The target was a bacterial DNA methylase, with the sequence: MISSDLNQVLYDAPEWCIALIASRLHLVWIATVCGKLKSDFRYSNTLGWNTFPVPKFTDEQLEALSASARRILKCRYSHYPKTIADLYDPNKMPDDLRAVHKENDDLLESMYIGRPFRNDTERLETLFKLYAAKIKTLETASKKKKA

The starting minibinder had the sequence: NKKERRKELKKELMEVIKNARIFLKKLAKKTTNKEEKDEMMEIRDKLKDIYDELKENDDKLDELVDEFSEVMDEMIDVLERERKRNQ

The predicted pose of the binder on its target:
């Protein structure tokens, strides 16, 4: 049954991944490098996520991101029965939800450059630099496994 | 699976290049410094060449990844100068 596979995929995502997926950094990357996303949940790793540069986080950083994700989720629930569509409508988004997203962004961006990014151009500048390093590493690794 | 993994890497890089070129076009329209604007457009041309070579050649991935990295260093340099000018 397809529904049990769906539940496992959705349920198995680490909480720290939710903090990245919810971030401005991830949104800007997807908007720039992916165009339209395909919404087939069997391919939960979209092109955007597969290419998104993620630095090596310490255990302390992973826990901080997980805690931030939990704050976002708790804030969403506190507005029940508002729909996700209402919560994320730019004209209807609650101030406390905006605040927890900003906190998540500041936390994540500090892990990339030690401070929040100033604008989307600076975000992309860093992301492209990290992506170039990532793809070079992946290409090199694909050659070494020849033997 | 090495061959399959390298094909996936190629496809991912081509999509990133395509969209990086779109980003540079939009940024160049906003850029007032003529030299930086020209550099952005030149970088777009280099990315197109890499894209076209990736599309036509299955066996140049390592060379083209190195070229992409060099072009990204150029892009980062021009973006940093444009950002500092506008601070």
């Amino acid at each position: 049954m397809i529904s049990s596979d769906l539940n496992q995929v959705l349920y198995d995502a680490p909480e720290w991944c939710i903090a990245l997926i919810a971030s401005r950094l991830h949104l800007v990357w997807i908007a720039t490098v992916c165009g339209k996303l395909k919404s087939d949940f069997r391919y939960s790793n979209t092109l955007g996520w597969n290419t998104f540069p993620v630095p090596k986080f310490t255990d302390e950083q992973l826990e901080a991101l997980s805690a931030s994700a939990r704050r976002i989720l708790k804030c969403r629930y506190s507005h029940y029965p508002k729909t996700i569509a209402d919560l994320y409508d730019p004209n209807k988004m609650p101030d406390d939800l905006r605040a927890v997203h900003k906190e998540n962004d500041d936390l994540l961006e500090s892990m990339y450059i030690g401070r929040p990014f100033r604008n989307d151009t600076e975000r992309l500048e860093t992301l492209f630099k990290l992506y170039a390093a990532k793809i070079k590493t992946l290409e090199t690794a694909s050659k070494k496994k020849k033997a | 699976n090495k061959k399959e993994r390298r094909k996936e890497l190629k496809k991912e890089l081509m999509e990133v290049i395509k969209n990086a070129r779109i980003f540079l076009k939009k940024l160049a329209k906003k850029t007032t410094n003529k030299e930086e604007k020209d550099e952005m457009m030149e970088i777009r041309d280099k990315l197109k060449d890499i894209y076209d070579e990736l599309k036509e050649n299955d066996d140049k991935l390592d060379e083209l990844v190195d070229e992409f990295s060099e072009v990204m260093d150029e892009m980062i340099d021009v973006l940093e100068r444009e950002r500092k000018r506008n601070q």

All structures and outcomes described here were predicted by computation, and none was measured in an experiment.

Trial 1 compared E12K, L13I and V65I with the starting design, the initial parent, and the computed outcome was strongly negative for binding. Binder E12 had rested against target L47 and T51, L13 against I135, and V65 against I135, K136 and E139. The variant could not be placed reliably on the target, and no single mutation could be blamed.

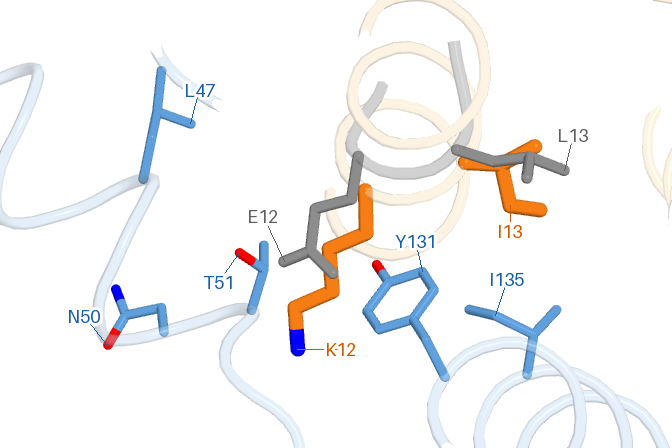
E12K and L13I are shown with target L47, T51 and I135, with old side chains gray, new ones orange and target residues blue. In every panel, a dashed line is a polar contact in that particular model; the text counts only contacts that most of the models share.

In trial 2, E80D was predicted to be very harmful to binding. Binder E80 had made a backbone hydrogen bond to target E125, and the variant had no dependable binding mode. Aspartate keeps the charge and is only one methylene shorter, so that contact did not readily explain the loss.

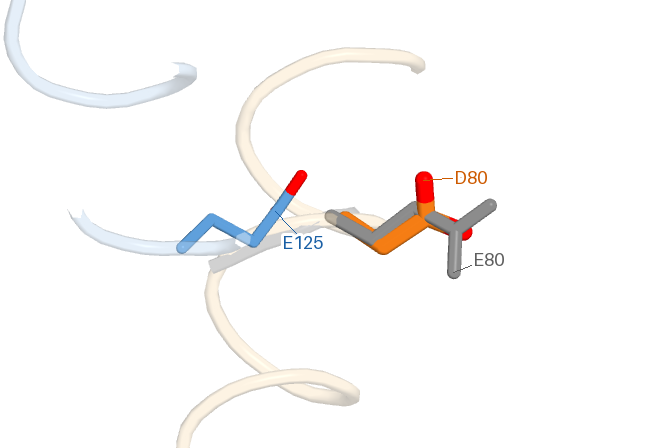
E80D is overlaid on the earlier design's pose, with target E125.

Trial 3 introduced M75D, and predicted binding declined sharply. Binder M75 had lain against target F128, whereas the variant's position was uncertain. Replacing a nonpolar side chain with a carboxylate probably removed hydrophobic contact and put a poorly solvated charge beside the aromatic ring.

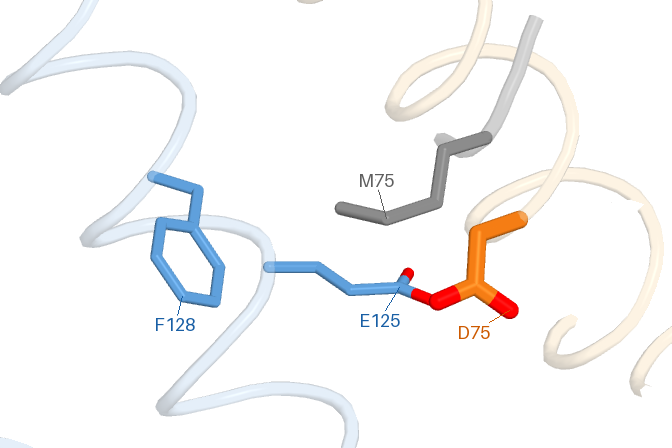
M75D is shown with target E125 and F128.

For D66S in trial 4, the predicted binding verdict was favorable. Binder residue 66 exchanged a salt bridge with target K136 for a hydrogen bond to E139. The binder shifted, its D73 and E80 forming salt bridges with target K136 and K129, respectively, while its R6 lost contacts with target E139 and S142. A small neutral hydroxyl may have suited the acidic E139 better than a carboxylate did. This variant became the parent.

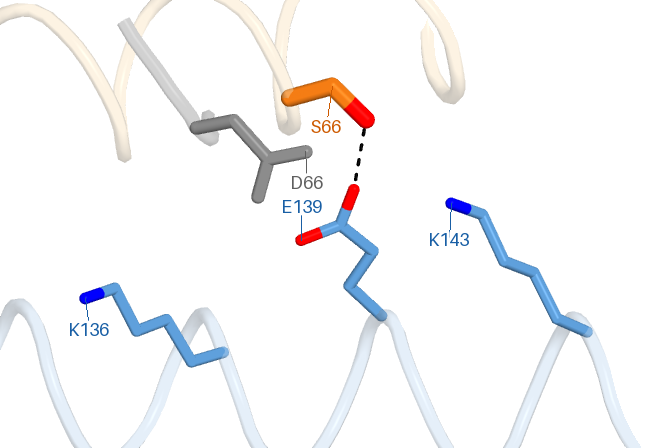
D66S is shown with target K136, E139 and K143.

Trial 5 assessed E15Q, S69I and E70K, which were predicted to be beneficial together. Binder I69 fitted against target I135, K136 and E139, which serine had only grazed. Binder Q15 kept the contacts with target V33 and L47, residue 70 had no lasting contact in either form, and D73 lost its salt bridge. The added nonpolar surface at 69 may have helped, although it was not tested alone. All three mutations were carried forward.

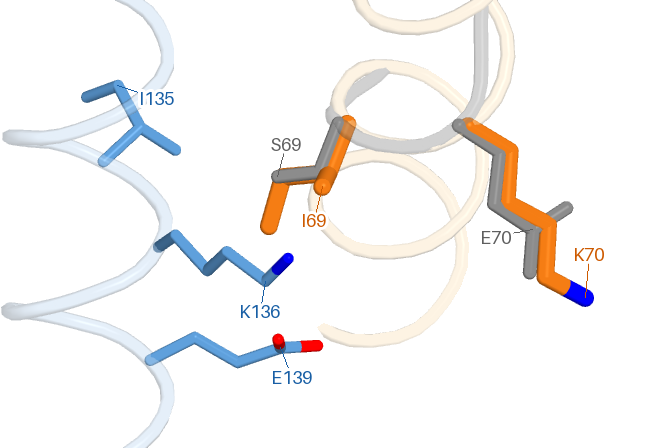
S69I and E70K are shown with target I135, K136 and E139.

In trial 6, the binder with K11A, I69N and R83Q was expected to bind less avidly than the parent. Binder N69 kept contact with target K136 and hydrogen-bonded to E139 but lost I135, while binder Q83 gave up arginine's salt bridge with target E125. Binder residue 11 made no steady contact in either form. The losses apparently outweighed the return of the salt bridge from binder D73 to target K136.

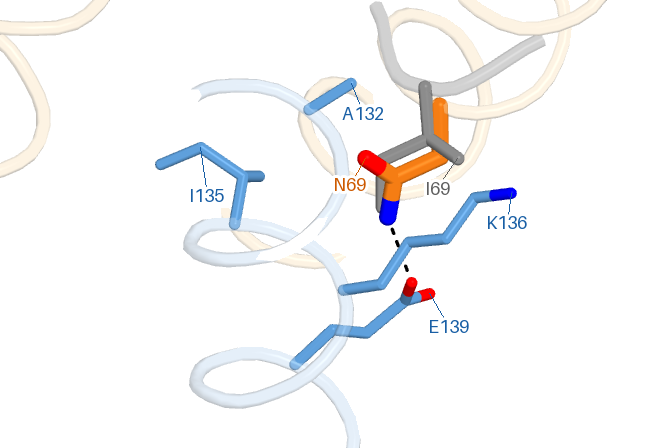
I69N is shown with target I135, K136 and E139.

Trial 7 set E12L, L13F and L79M against the parent, with a strongly negative computed outcome. Binder E12 had contacted target T51, L13 had brushed Y131, and L79 had rested against E125. No reliable complex emerged, so the cause remained unresolved.

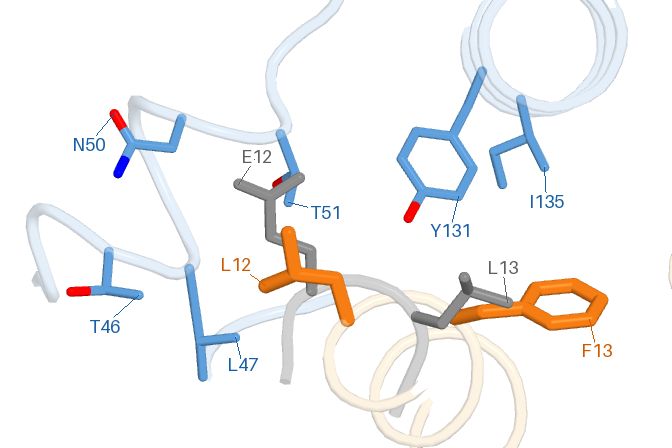
E12L and L13F are shown with target T51, Y131 and I135.

In trial 8, N19E was very harmful to predicted binding. Binder N19 had touched target T32, V33 and F128, but glutamate kept only the first two. New hydrogen bonds from binder E12 to target Y131 and from binder Q15 to the backbone of target V33 did not compensate. A charge was probably costly on this largely nonpolar patch.

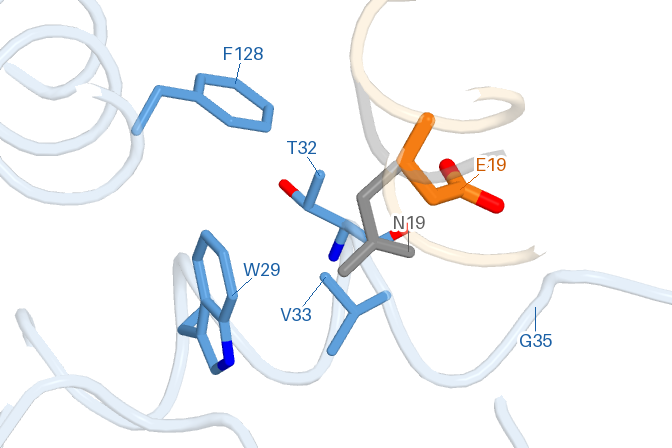
N19E is shown with target T32, V33 and F128.

Trial 9 introduced A20T, and the predicted result was a steep decline. Binder A20 had sat against target F128, which threonine scarcely reached. The binder shifted, gaining some contacts while its Q15 lost target V33 and its V16 lost T51 and F128. The larger, branched side chain may have prevented the first helix from seating as before.

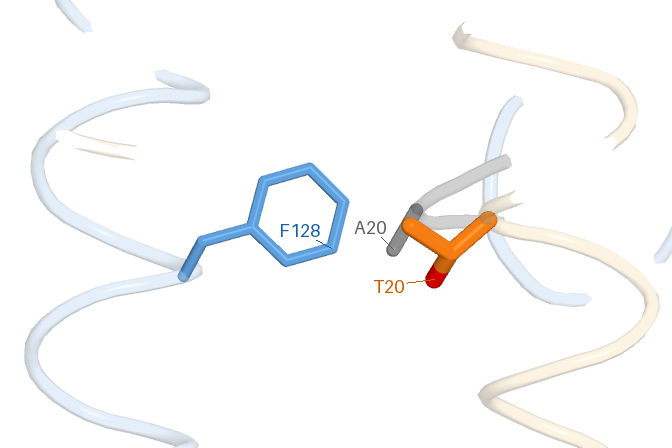
A20T is shown with target F128.

For I69F, L79I and E80R in trial 10, the computed verdict was highly unfavorable. Binder I69 had contacted target I135, K136 and E139, L79 had met E125, and E80 had paired with K129 while lying near the like-charged E125. Arginine could have repelled target K129, but without a trustworthy structure or separate tests this remained conjecture.

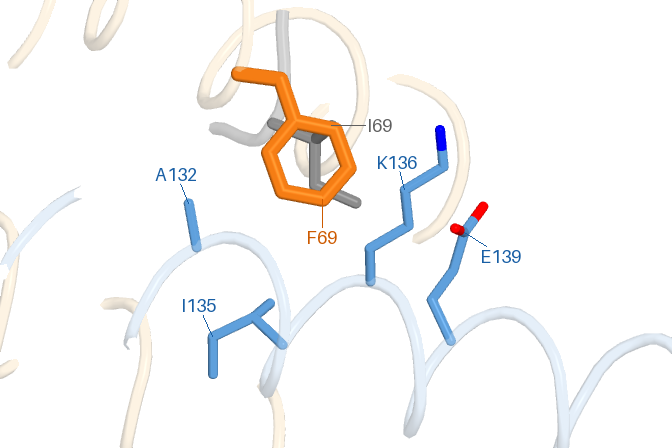
I69F is shown with target I135, K136 and E139.

Trial 11 assessed V16T, N19S and L27A, and the prediction was severely detrimental. Binder V16 had contacted target W29, T51, F128 and Y131, whereas threonine retained only the last two. Binder S19 kept asparagine's partners, and A27 lost a glancing contact with target T121. A hydroxyl at 16 may have fitted poorly among the aromatic rings, though its effect was not isolated.

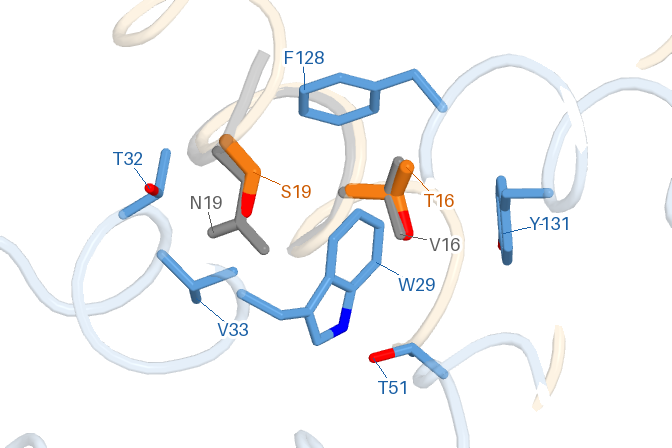
V16T and N19S are shown with target W29, V33, T51, F128 and Y131.

In trial 12, the binder with D73F was expected to bind far less avidly than the parent. Binder D73 had no persistent target contact in this parent, and the variant could not be positioned with confidence. The contacts therefore offered no explanation, although this aspartate had paired with target K136 in related designs.

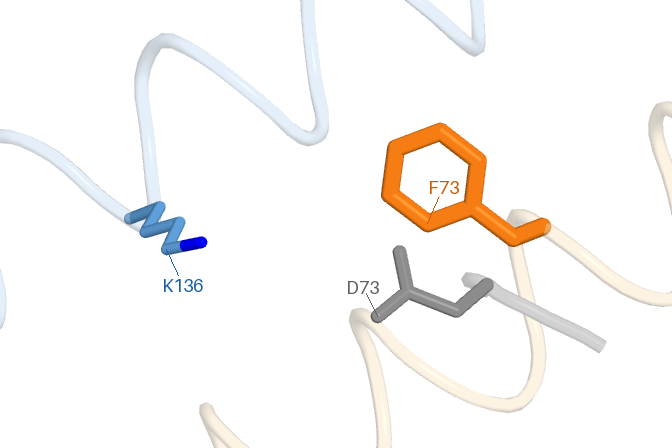
D73F is shown with target K136.

Trial 13 compared L13M, N19S and A20L with the parent, and the computed outcome was negative. Binder M13 lost a faint contact with target Y131, S19 traded T32 and F128 for a hydrogen bond to the V33 backbone, and L20 still reached F128. As with A20T, the binder shifted and gained other contacts while its V16 lost target T51 and F128, again suggesting limited room at position 20.

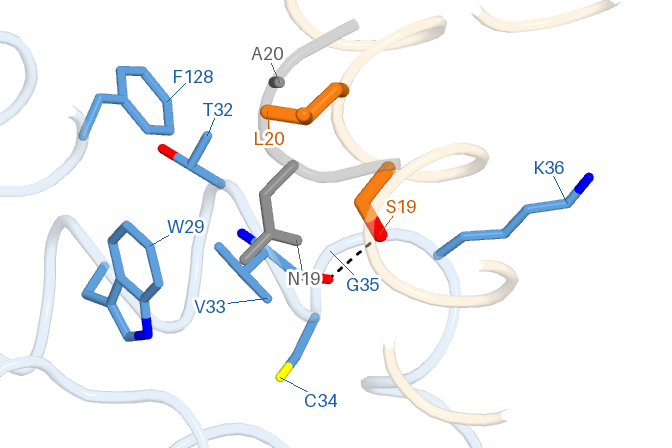
N19S and A20L are shown with target T32, V33 and F128.

In trial 14, A20V, F68L and L79R were together predicted to be very harmful. Binder A20 had met target F128, F68 had lain against Y131 and I135, and L79 against E125. The variant found no well-defined placement. Any attraction between arginine and target E125 was apparently insufficient to offset the altered nonpolar contacts.

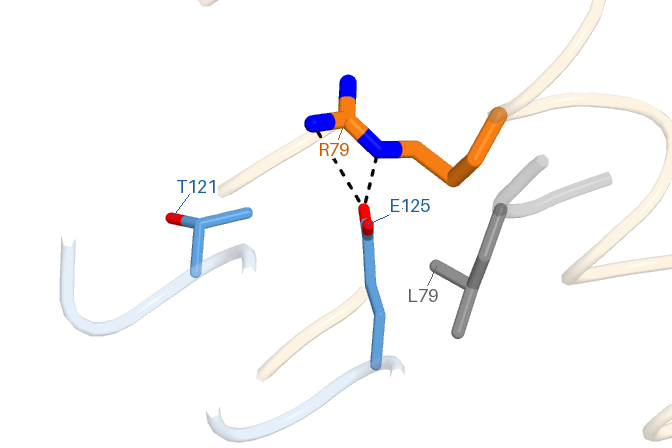
L79R is shown with target T121 and E125.

Trial 15 introduced E12L, Q15E and S66D, and predicted binding fell sharply. Binder E12 had touched target T51, Q15 had touched V33 and L47, and S66 had hydrogen-bonded to E139. The new complex was too uncertain to interpret, but undoing the favorable D66S plausibly contributed.

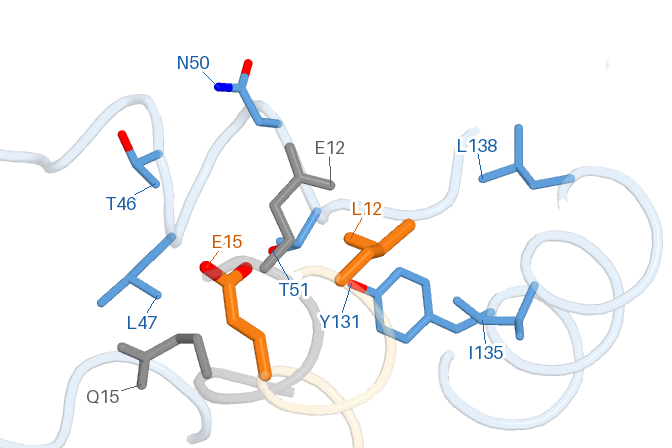
E12L and Q15E are shown with target L47, T51 and Y131.

For N19M, I69S and I76L in trial 16, the predicted verdict was favorable. Binder M19 reached target W29 in place of T32 and kept V33 and F128, while binder L76 added target F128 to its K129 contact. Binder S69 retained only target K136, with which binder D73 again formed a salt bridge. Fuller hydrophobic coverage of the two aromatic rings may have driven the gain, though no mutation was tested alone. This variant became the parent.

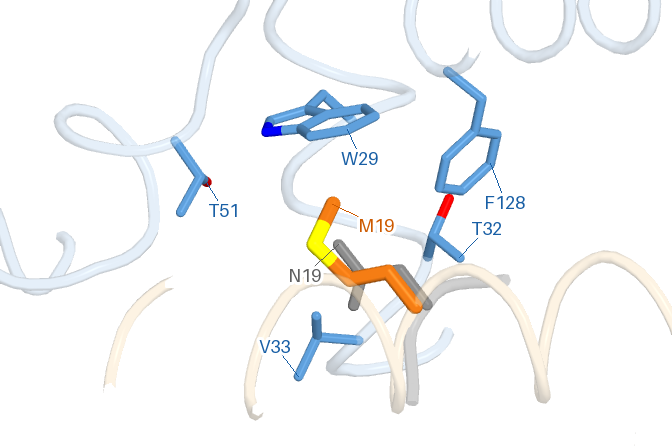
N19M is shown with target W29, V33 and F128.

Trial 17 assessed K26R, which was predicted to be essentially inconsequential. Binder K26 had no stable target contact, and arginine only skimmed target T32, consistent with a charge-preserving change at the rim of the interface. The parent was retained.

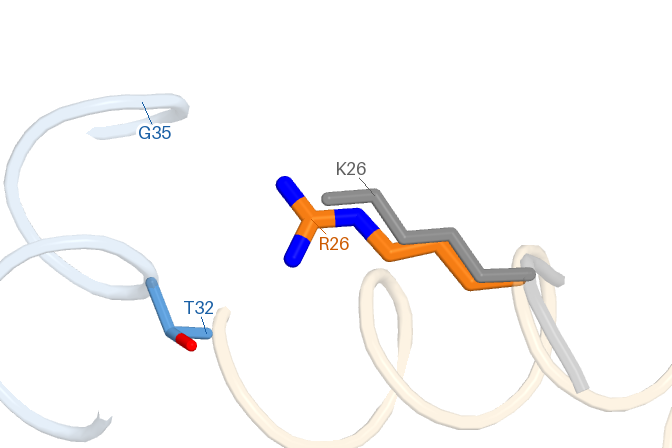
K26R is shown with target T32 and G35.

In trial 18, the binder with L13A, M72S and D73E was expected to bind far less avidly than the parent. Binder L13 had grazed target Y131, M72 had covered F128 and A132, and D73 had paired with K136. No credible binding mode remained. Loss of methionine's nonpolar bulk was a plausible cause, but could not be separated from the other mutations.

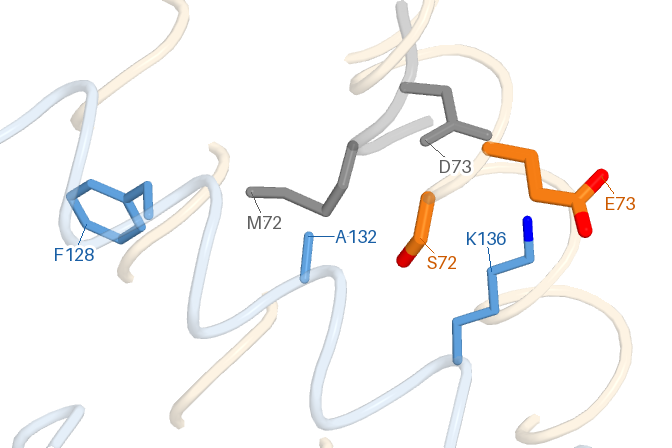
M72S and D73E are shown with target F128, A132 and K136.

The best design came from trial 16 and was predicted to bind far better than the start. It carried E15Q, N19M, D66S, E70K and I76L, with position 69 back at serine, giving the sequence: NKKERRKELKKELMQVIKMARIFLKKLAKKTTNKEEKDEMMEIRDKLKDIYDELKENDDKLDELVSEFSKVMDEMLDVLERERKRNQ

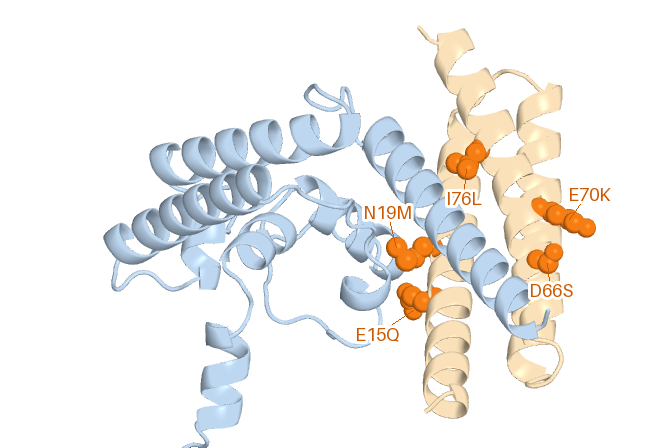
The final complex is shown with the target pale blue, the binder pale orange and side chains that differ from the start as orange spheres.

Overall, the predictions favored a nonpolar face, formed by the binder's first and third helices, around target F128 and the nearby W29, V33 and Y131. Binder V16, M19, A20, F23, M72, M75 and L76 all met target F128, while binder F68 covered target Y131 and I135. Position 20 did best as a small alanine, and position 19 was a flexible hydrophobe in the best design.

Around this core, the predictions favored a small neutral hydrogen-bonding residue at binder position 66, facing target E139. The best design also paired binder D62, D73 and R83 with target K146, K136 and E125, respectively, and rested binder E12, Q15 and L79 against target T51, L47 and E125. The clearest changes to avoid were acidic residues at 19 or 75, threonine at 20, and the poorly explained D73F and E80D. Combined mutations argued more tentatively against other large side chains at 20, polar ones at 16 or 72, and replacement of E12 or L79.